The target was a NUDIX domain-containing protein, or possibly one domain of it, with the sequence: MISYEQKEKKFNFRVGGILESPDRKKVLIHRLSNFNFWLLPGGRVEMLEDTESAILREIQEELGVTSEIDRLVSITESFFDMKDKTYHELGFNYLLRLPENSQLLKMQGEFAGIEGEKYRYKWIDKELLSQITFKPNYMIPILQNIPQEIVHIIKDERIRKKEDIER

The starting design was a 71-residue minibinder with the sequence: QSDADAFLEFLLDGDFDEDEDDDDVDVDLDDRLAALEQGMNFSIPSMREKRALMKKYGPKIRAEYERRQAQ

Predicted starting complex, target first:
Amino acid sequence: MISYEQKEKKFNFRVGGILESPDRKKVLIHRLSNFNFWLLPGGRVEMLEDTESAILREIQEELGVTSEIDRLVSITESFFDMKDKTYHELGFNYLLRLPENSQLLKMQGEFAGIEGEKYRYKWIDKELLSQITFKPNYMIPILQNIPQEIVHIIKDERIRKKEDIER
Amino acid sequence: QSDADAFLEFLLDGDFDEDEDDDDVDVDLDDRLAALEQGMNFSIPSMREKRALMKKYGPKIRAEYERRQAQ
């Protein structure tokens, strides 16, 4: 996992996977069974692992399927303060392809991934993403109309500005 | 139930044995909790990562969960 800390500053690097239904109207979302929010499948990038390899590995580990990269959709730089630390996170989200005959495409309702019954997945109509709690919410419009060109997103939610960079 | 409470409850809901392979997994509880409270960029731990979190932070996770339930 790529993560490091320098005093009260923390950096993390993650990947997310966008899987569409064949008609492109639905997207696969993920939660723990007791969560009240949904997110994209994905995880953290390992040392010396490129991000394409990382997301393909995460999907295989979570869902037991071999997928392929379609394209990089978004790069997100996120900054936020929490307690006595300032967090800096880099995120890549990839559009993926499944084999046309994949059993994953046929799953109905809420179903379990291969890591256990508490790891839940479902296909949701993209138009309904605004009616559920989905994190991060800035990805909702991107998922509803997946761009052809990479979107670079900077989310700086730090409370203090330039004159106070340590908390 | 807050998102942080649900996450701590998930971590504590363990019937796993302590596996030797989990020692190589690098995990940080405070990072996961911070991401949840911010509502952004959270990633759900794999089962291997869950076991590593409990091995490294078990007493802290229990104490934090009990503190939150007392509120």

The site spanned strands and loops of the target. It included a hydrophobic patch (Leu32, Phe35, Phe37, Leu39, Tyr119), a second patch around Phe80, Met82 and Tyr87, and basic residues such as Lys10, Arg14 and Arg44. All substitutions were made in the binder. The structures and effects described were computed, and real binding may differ.

## Mutant 1

Carrying phenylalanine 10 to histidine, glutamine 38 to asparagine and methionine 40 to serine, the binder formed a predicted interaction that roughly matched that of the starting design. His10 lost contact with target Lys118 but still lay against Leu32 and Tyr119, hydrogen bonding to the latter. Asn38 gave up target Met82 and hydrogen bonded to Glu157, while Ser40 bonded to target Glu89. Gains and losses may have cancelled, and the starting design remained the running best.

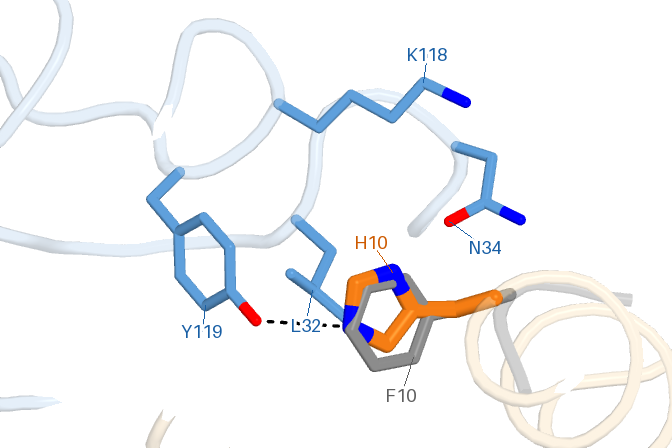
Phenylalanine 10 (gray, old) to histidine (orange, new), with target Leu32, Lys118 and Tyr119 in blue. Only one of the repeated predictions is pictured each time, with dashes for its possible hydrogen bonds; the text goes by what most predictions agree on, which may be fewer bonds.

## Mutant 2

With aspartate 13 to lysine and aspartate 28 to glutamine, predicted binding became much worse. Asp13 had formed a salt bridge with target Lys118, and Asp28 one with target Lys10. The mutant could not be placed reliably on the target, perhaps because it lacked both acidic partners for these lysines.

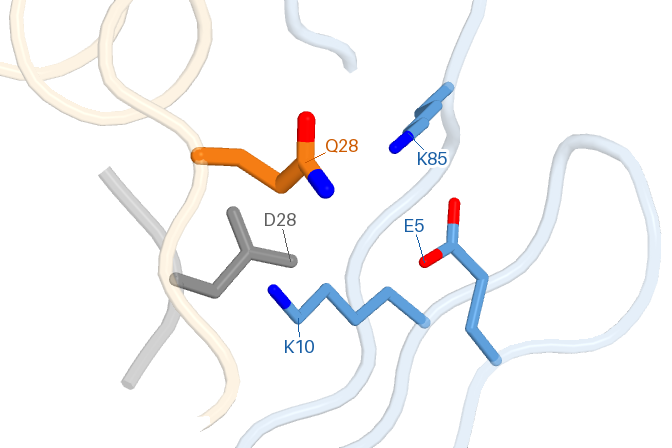
Aspartate 28 to glutamine, with target Glu5, Lys10 and Lys85.

## Mutant 3

Modeling suggested that, upon changing aspartate 3 to glutamate and glycine 39 to histidine, the binder lost much of its affinity. Asp3 had rested on target Phe37 and paired with Lys135, while Gly39 had grazed target Lys135 and Pro136. No dependable binding mode emerged. Both substitutions added bulk, which may have crowded this region.

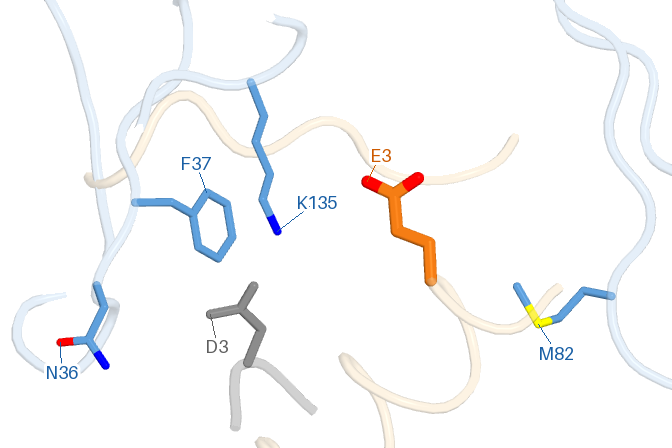
Aspartate 3 to glutamate, overlaid on the earlier pose, with target Phe37 and Lys135.

## Mutant 4

Changing leucine 36 to proline, glutamate 37 to lysine and asparagine 41 to tyrosine was predicted to make the binder hold less tightly. Leu36 and Glu37 had contacted target Phe37 and Met82, respectively, and Asn41 had hydrogen bonded to target Ser78, Glu89 and Tyr138. The new arrangement was uncertain, but proline may have distorted the second helix, and tyrosine may have been too large for the polar network.

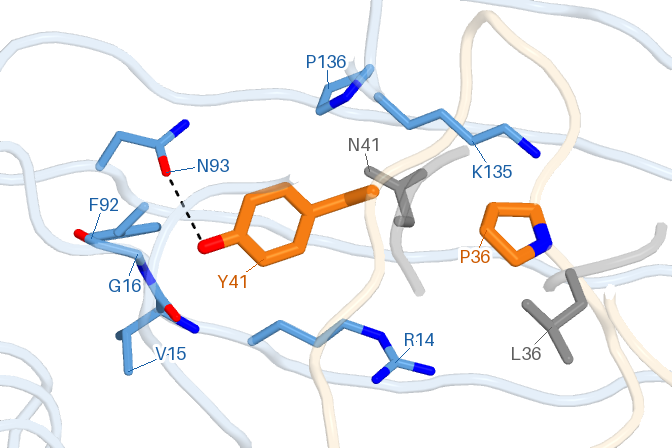
Asparagine 41 to tyrosine and leucine 36 to proline, with target Arg14, Phe92 and Lys135.

## Mutant 5

With isoleucine 44 to threonine, serine 46 to asparagine and methionine 47 to tryptophan in place, the binder fell far short of the running best in the predictions. Ile44 had nestled among target His30, Arg31, Leu32, Phe35, Leu39 and Tyr119, with Ser46 and Met47 near target Glu115 and Tyr119. The mutant's position was unresolved. A smaller, polar threonine could have filled the pocket poorly, although its effect was not isolated.

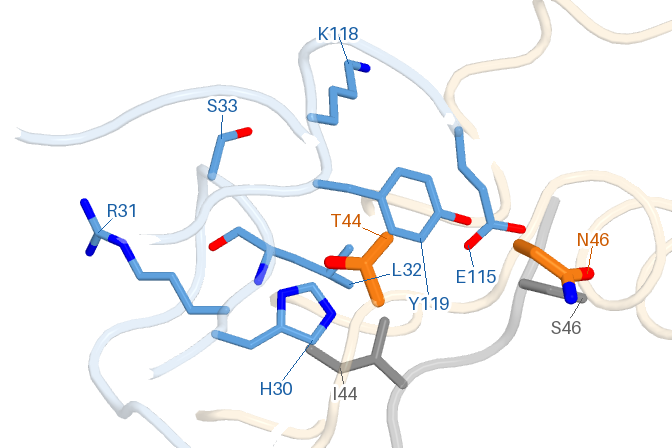
Isoleucine 44 to threonine and serine 46 to asparagine, overlaid on the earlier pose, with target His30, Leu32, Glu115 and Tyr119.

## Mutant 6

The predicted effect of aspartate 31 to arginine and isoleucine 44 to lysine was strongly unfavorable. Arginine reversed the charge that had paired with target Lys10, and lysine put a charge where Ile44 had occupied a largely hydrophobic pocket. Either could explain why no well-defined complex was obtained.

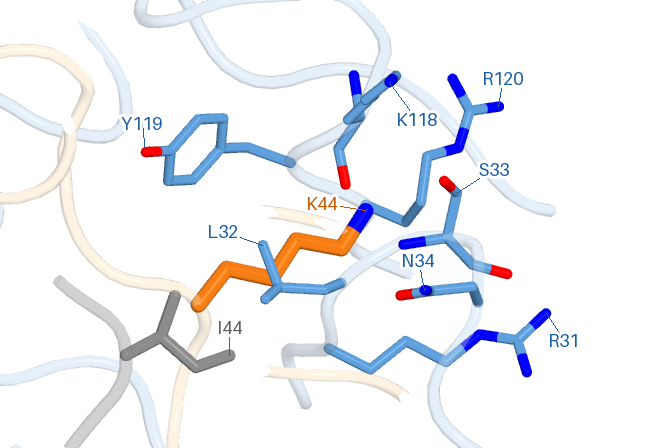
Isoleucine 44 to lysine, overlaid on the earlier pose, with target Arg31, Leu32 and Tyr119.

## Mutant 7

Carrying aspartate 26 to tyrosine and glutamate 37 to tryptophan, the binder formed a weaker predicted interaction than the running best. Asp26 had touched target Met1, and Glu37 target Met82. The new contacts could not be assigned, but replacing two acids with bulky rings may have suited this lysine-rich surface poorly.

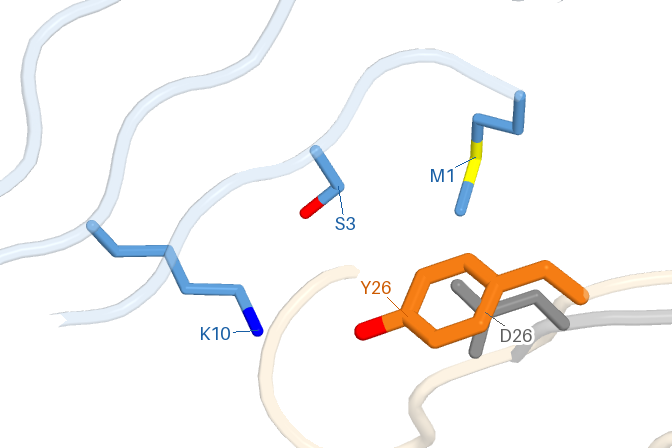
Aspartate 26 to tyrosine, with target Met1, Ser3 and Lys10.

## Mutant 8

With arginine 32 to isoleucine and leucine 36 to phenylalanine, computed binding became worse. Arg32 had sat near the like-charged target Arg44, and Leu36 against target Phe37. The mutant had no clear placement. Any relief of repulsion may have been outweighed by a poor fit of the larger ring, or by the branched isoleucine in a helix.

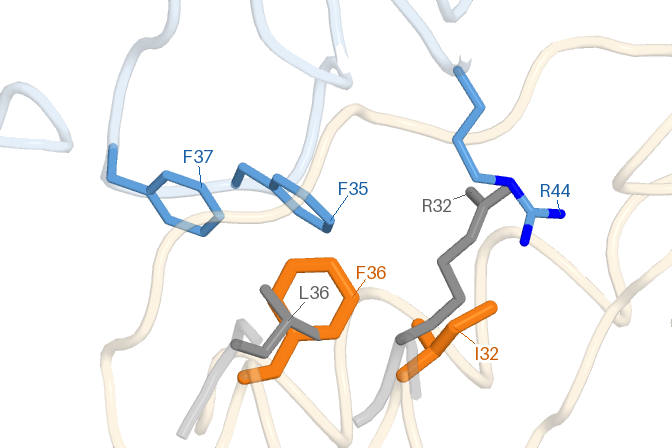
Leucine 36 to phenylalanine and arginine 32 to isoleucine, with target Phe35, Phe37 and Arg44.

## Mutant 9

Modeling suggested that, upon changing phenylalanine 10 to methionine and alanine 34 to serine, the binder lost affinity. Phe10 had lain against target Leu32, Lys118 and Tyr119, and Ala34 against target Met82 and Tyr87. The new geometry was uncertain, but losing a flat ring and adding a hydroxyl could each have loosened nonpolar packing.

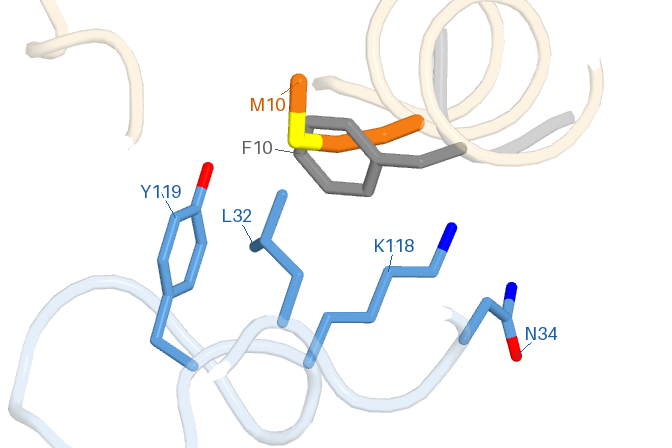
Phenylalanine 10 to methionine, with target Leu32, Lys118 and Tyr119.

## Mutant 10

Changing glutamate 9 to alanine and methionine 40 to alanine was expected to make the binder hold less tightly. Glu9 had only brushed target Asn34, and Met40 target Ser78, Lys155 and Glu157. The mutant could not be positioned with certainty, and these marginal contacts did not explain the loss.

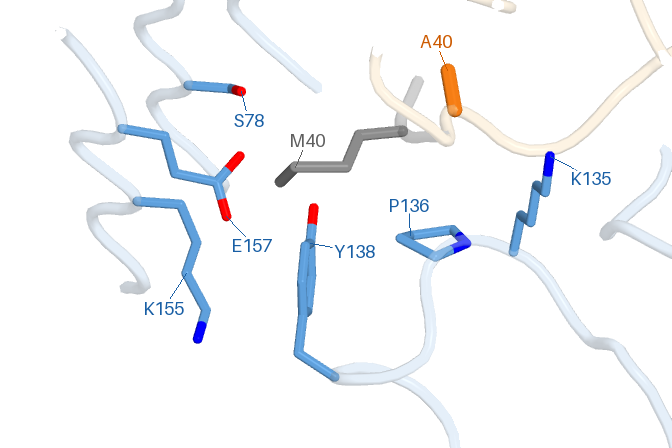
Methionine 40 to alanine, overlaid on the earlier pose, with target Ser78, Lys155 and Glu157.

## Mutant 11

With glutamine 38 to glutamate and serine 43 to tryptophan in place, the binder far outperformed the running best in the predictions. Ser43 had scarcely reached target Arg14 and Arg44, whereas Trp43 packed against both, plausibly because a broad aromatic face suits arginine's flat, positive group. Glu38 made lighter contact than Gln38, which had rested on target Phe80 and Met82. Elsewhere, binder Asp3 gained hydrogen bonds to target Asn36, while both it and binder Asp13 lost their salt bridges. The two substitutions were not separated, and both were carried forward.

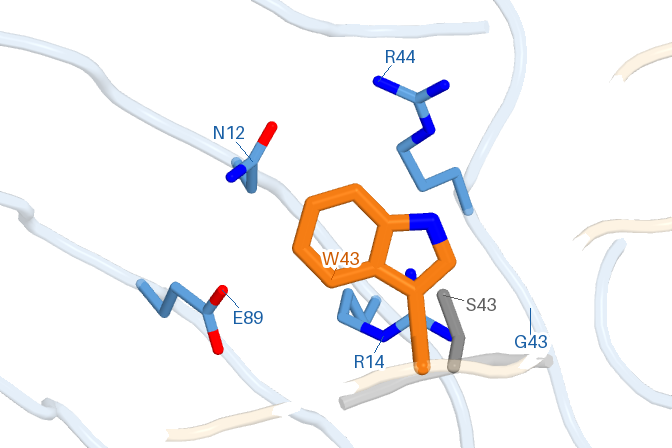
Serine 43 to tryptophan, with target Arg14, Gly43 and Arg44.

## Mutant 12

The predicted effect of phenylalanine 10 to threonine and aspartate 26 to glycine was a large loss. In the new running best, Asp26 had hydrogen bonded to target Ser3 and, through its backbone, to target Arg44. No reliable complex emerged. Threonine may have been too small to cover target Leu32 and Tyr119, and glycine may have loosened the binder's loop.

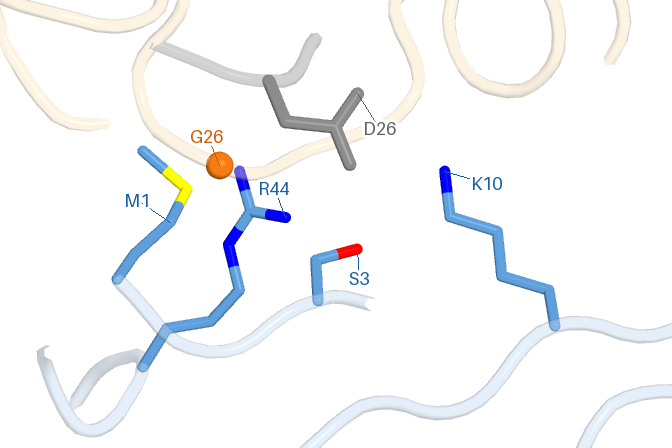
Aspartate 26 to glycine, overlaid on the earlier pose, with target Met1, Ser3 and Arg44.

## Mutant 13

Carrying glutamate 18 to aspartate and methionine 47 to arginine, the binder formed a stronger predicted interaction than the running best. Position 18 made no persistent target contact before or after. Arg47 kept the packing and backbone hydrogen bond with target Glu115, and exchanged packing against target Tyr119 for a backbone hydrogen bond to it. A positive charge near the glutamate may have helped. Both substitutions were kept.

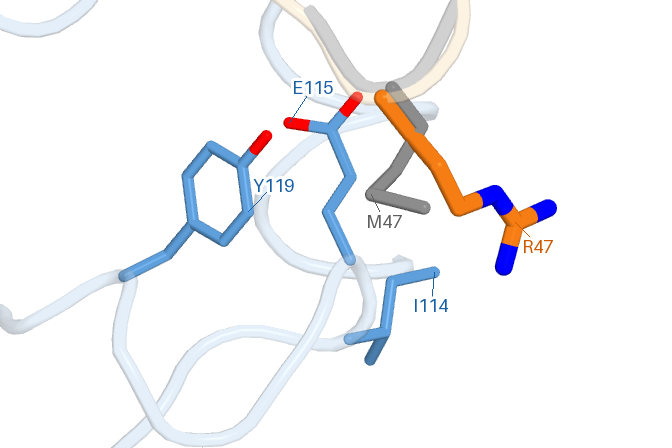
Methionine 47 to arginine, with target Ile114, Glu115 and Tyr119.

## Mutant 14

With methionine 40 to phenylalanine and tryptophan 43 to tyrosine, predicted binding became worse. Phe40 retained the contacts that Met40 now made with target Phe80 and Met82, and added Glu157. Tyr43 stayed on target Arg14 and also hydrogen bonded to Arg44. These added contacts did not account for the decline, although binder Asp28 came close to the like-charged target Glu5.

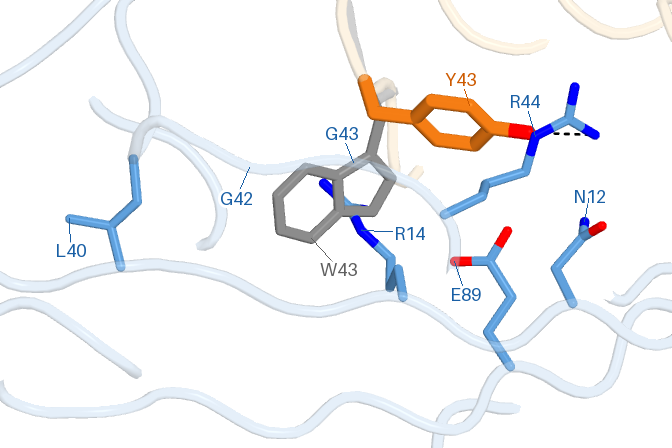
Tryptophan 43 to tyrosine, with target Arg14, Arg44 and Glu89.

## Mutant 15

Modeling suggested that, upon changing alanine 4 to valine, aspartate 22 to phenylalanine and arginine 32 to histidine, the binder gained affinity. None of the new residues touched the target consistently, but His32 removed a positive charge from beside target Arg44. Reduced repulsion was a possible cause, though isoleucine here had not brought a gain when paired with Phe36. All three substitutions entered the running best.

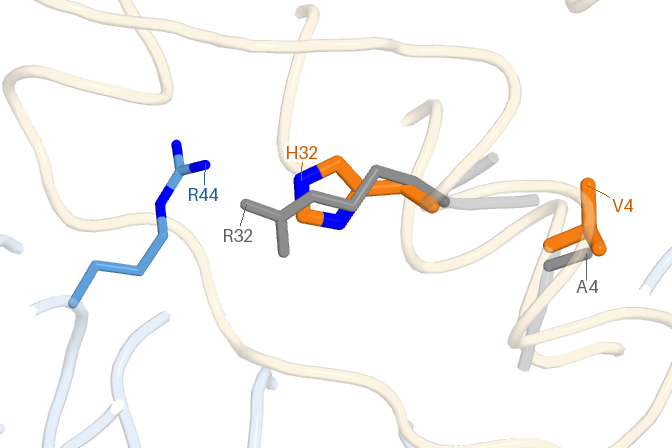
Arginine 32 to histidine and alanine 4 to valine, with target Arg44.

## Mutant 16

Changing glutamate 37 to methionine and glutamate 38 to lysine was predicted to make the binder hold far less tightly. Met37 lay against target Met82 but lacked the salt bridge that Glu37 had made with target Lys83. Lys38 contacted target Phe80, Met82 and the backbone of Asp81. The binder shifted, and its Asp3 lost the hydrogen bonds to target Asn36. Removing two acids near a target lysine may have cost more than the new packing returned.

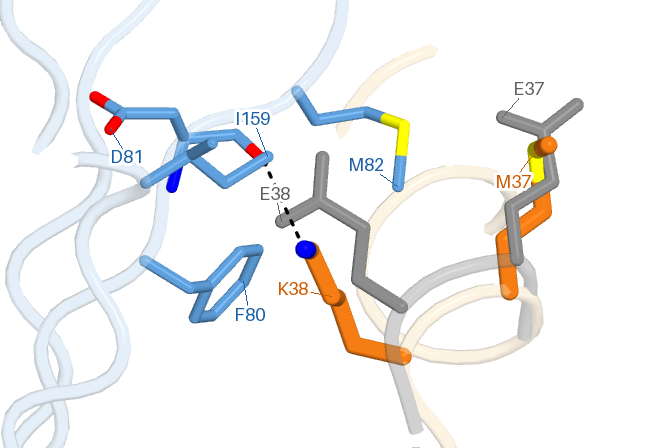
Glutamate 38 to lysine and glutamate 37 to methionine, with the old binder overlaid on the new pose beside target Phe80, Asp81 and Met82.

## Mutant 17

With phenylalanine 7 to leucine and aspartate 31 to glutamine in place, the modelled binder greatly underperformed the running best. Leu7 still met target Phe35 but no longer reached Leu32. Asp31 had formed salt bridges with target Lys10 and Lys85 and a hydrogen bond with Tyr87. Gln31 lost these bonds, although it stayed against target Tyr87 and bonded to Asn12. Binder Asn41 also lost its bond to target Glu89. Reduced packing and lost charge pairing could both have contributed.

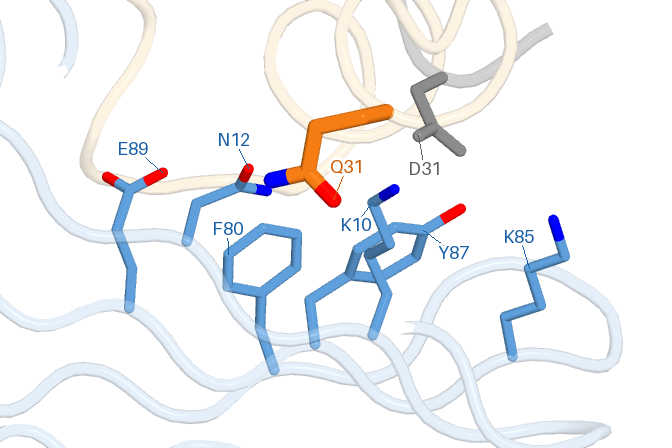
Aspartate 31 to glutamine, with target Lys10, Asn12, Lys85 and Tyr87.

## Mutant 18

The predicted effect of phenylalanine 10 to tryptophan and isoleucine 61 to phenylalanine was strongly unfavorable. Trp10 touched target Leu32, Lys118 and Tyr119, as Phe10 had, and position 61 made no lasting target contact in either form. Binder Arg47 lost its backbone hydrogen bond to target Tyr119, but the contacts otherwise offered little explanation for so large a loss.

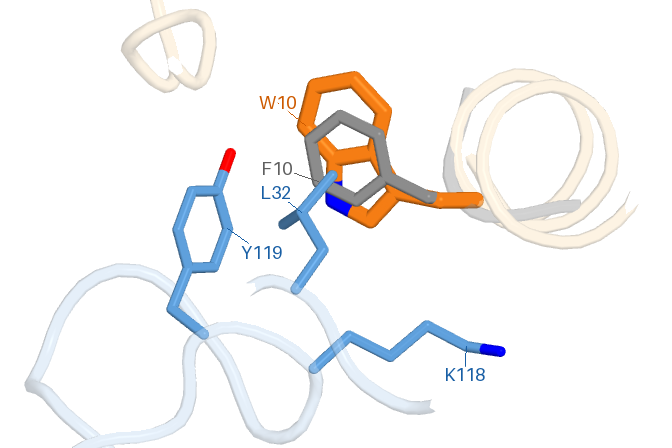
Phenylalanine 10 to tryptophan, with target Leu32, Lys118 and Tyr119.

## Final design

The best design was mutant 15, which included the substitutions of mutants 11 and 13. It gave a well-defined interface and was predicted to bind far better than the starting design. Its sequence was: QSDVDAFLEFLLDGDFDDDEDFDDVDVDLDDHLAALEEGMNFWIPSRREKRALMKKYGPKIRAEYERRQAQ

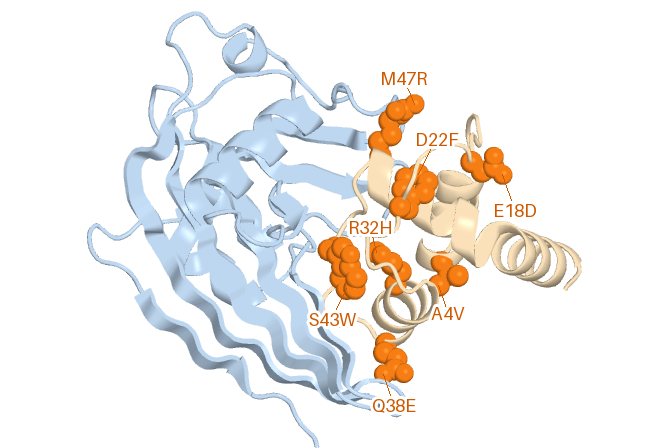
The final complex, with the target in pale blue, the binder in pale orange and side chains that differ from the start as orange spheres.

## What the predictions favored

Because substitutions were always made in groups, preferences at single positions remained inferences. On the target's hydrophobic patch from Leu32 to Leu39, together with Tyr119, the predictions favored nonpolar binder residues: Phe7, Phe10, Leu36 and Ile44, alongside the unvaried Phe42. Position 10 appeared to suit a medium-sized ring, since histidine was tolerated whereas mutants with methionine, threonine or tryptophan fared worse. The largest gain included tryptophan at binder position 43, against target Arg14.

Around this core, the predictions favored complementary charge and hydrogen bonding. Binder Asp31 paired with target Lys10 and Lys85, Glu37 with target Lys83, and Arg47 lay against target Glu115. Short polar side chains suited binder Asp3, Asp26 and Asn41, which bonded to target Asn36, Ser3, and Ser78 and Glu89, respectively. The predictions argued against removing the acids that face the target's lysines, placing polar or charged residues at position 44, putting proline in the second helix and, more tentatively, keeping a positive charge at position 32. Added bulk or extra contacts alone did not ensure better predicted binding.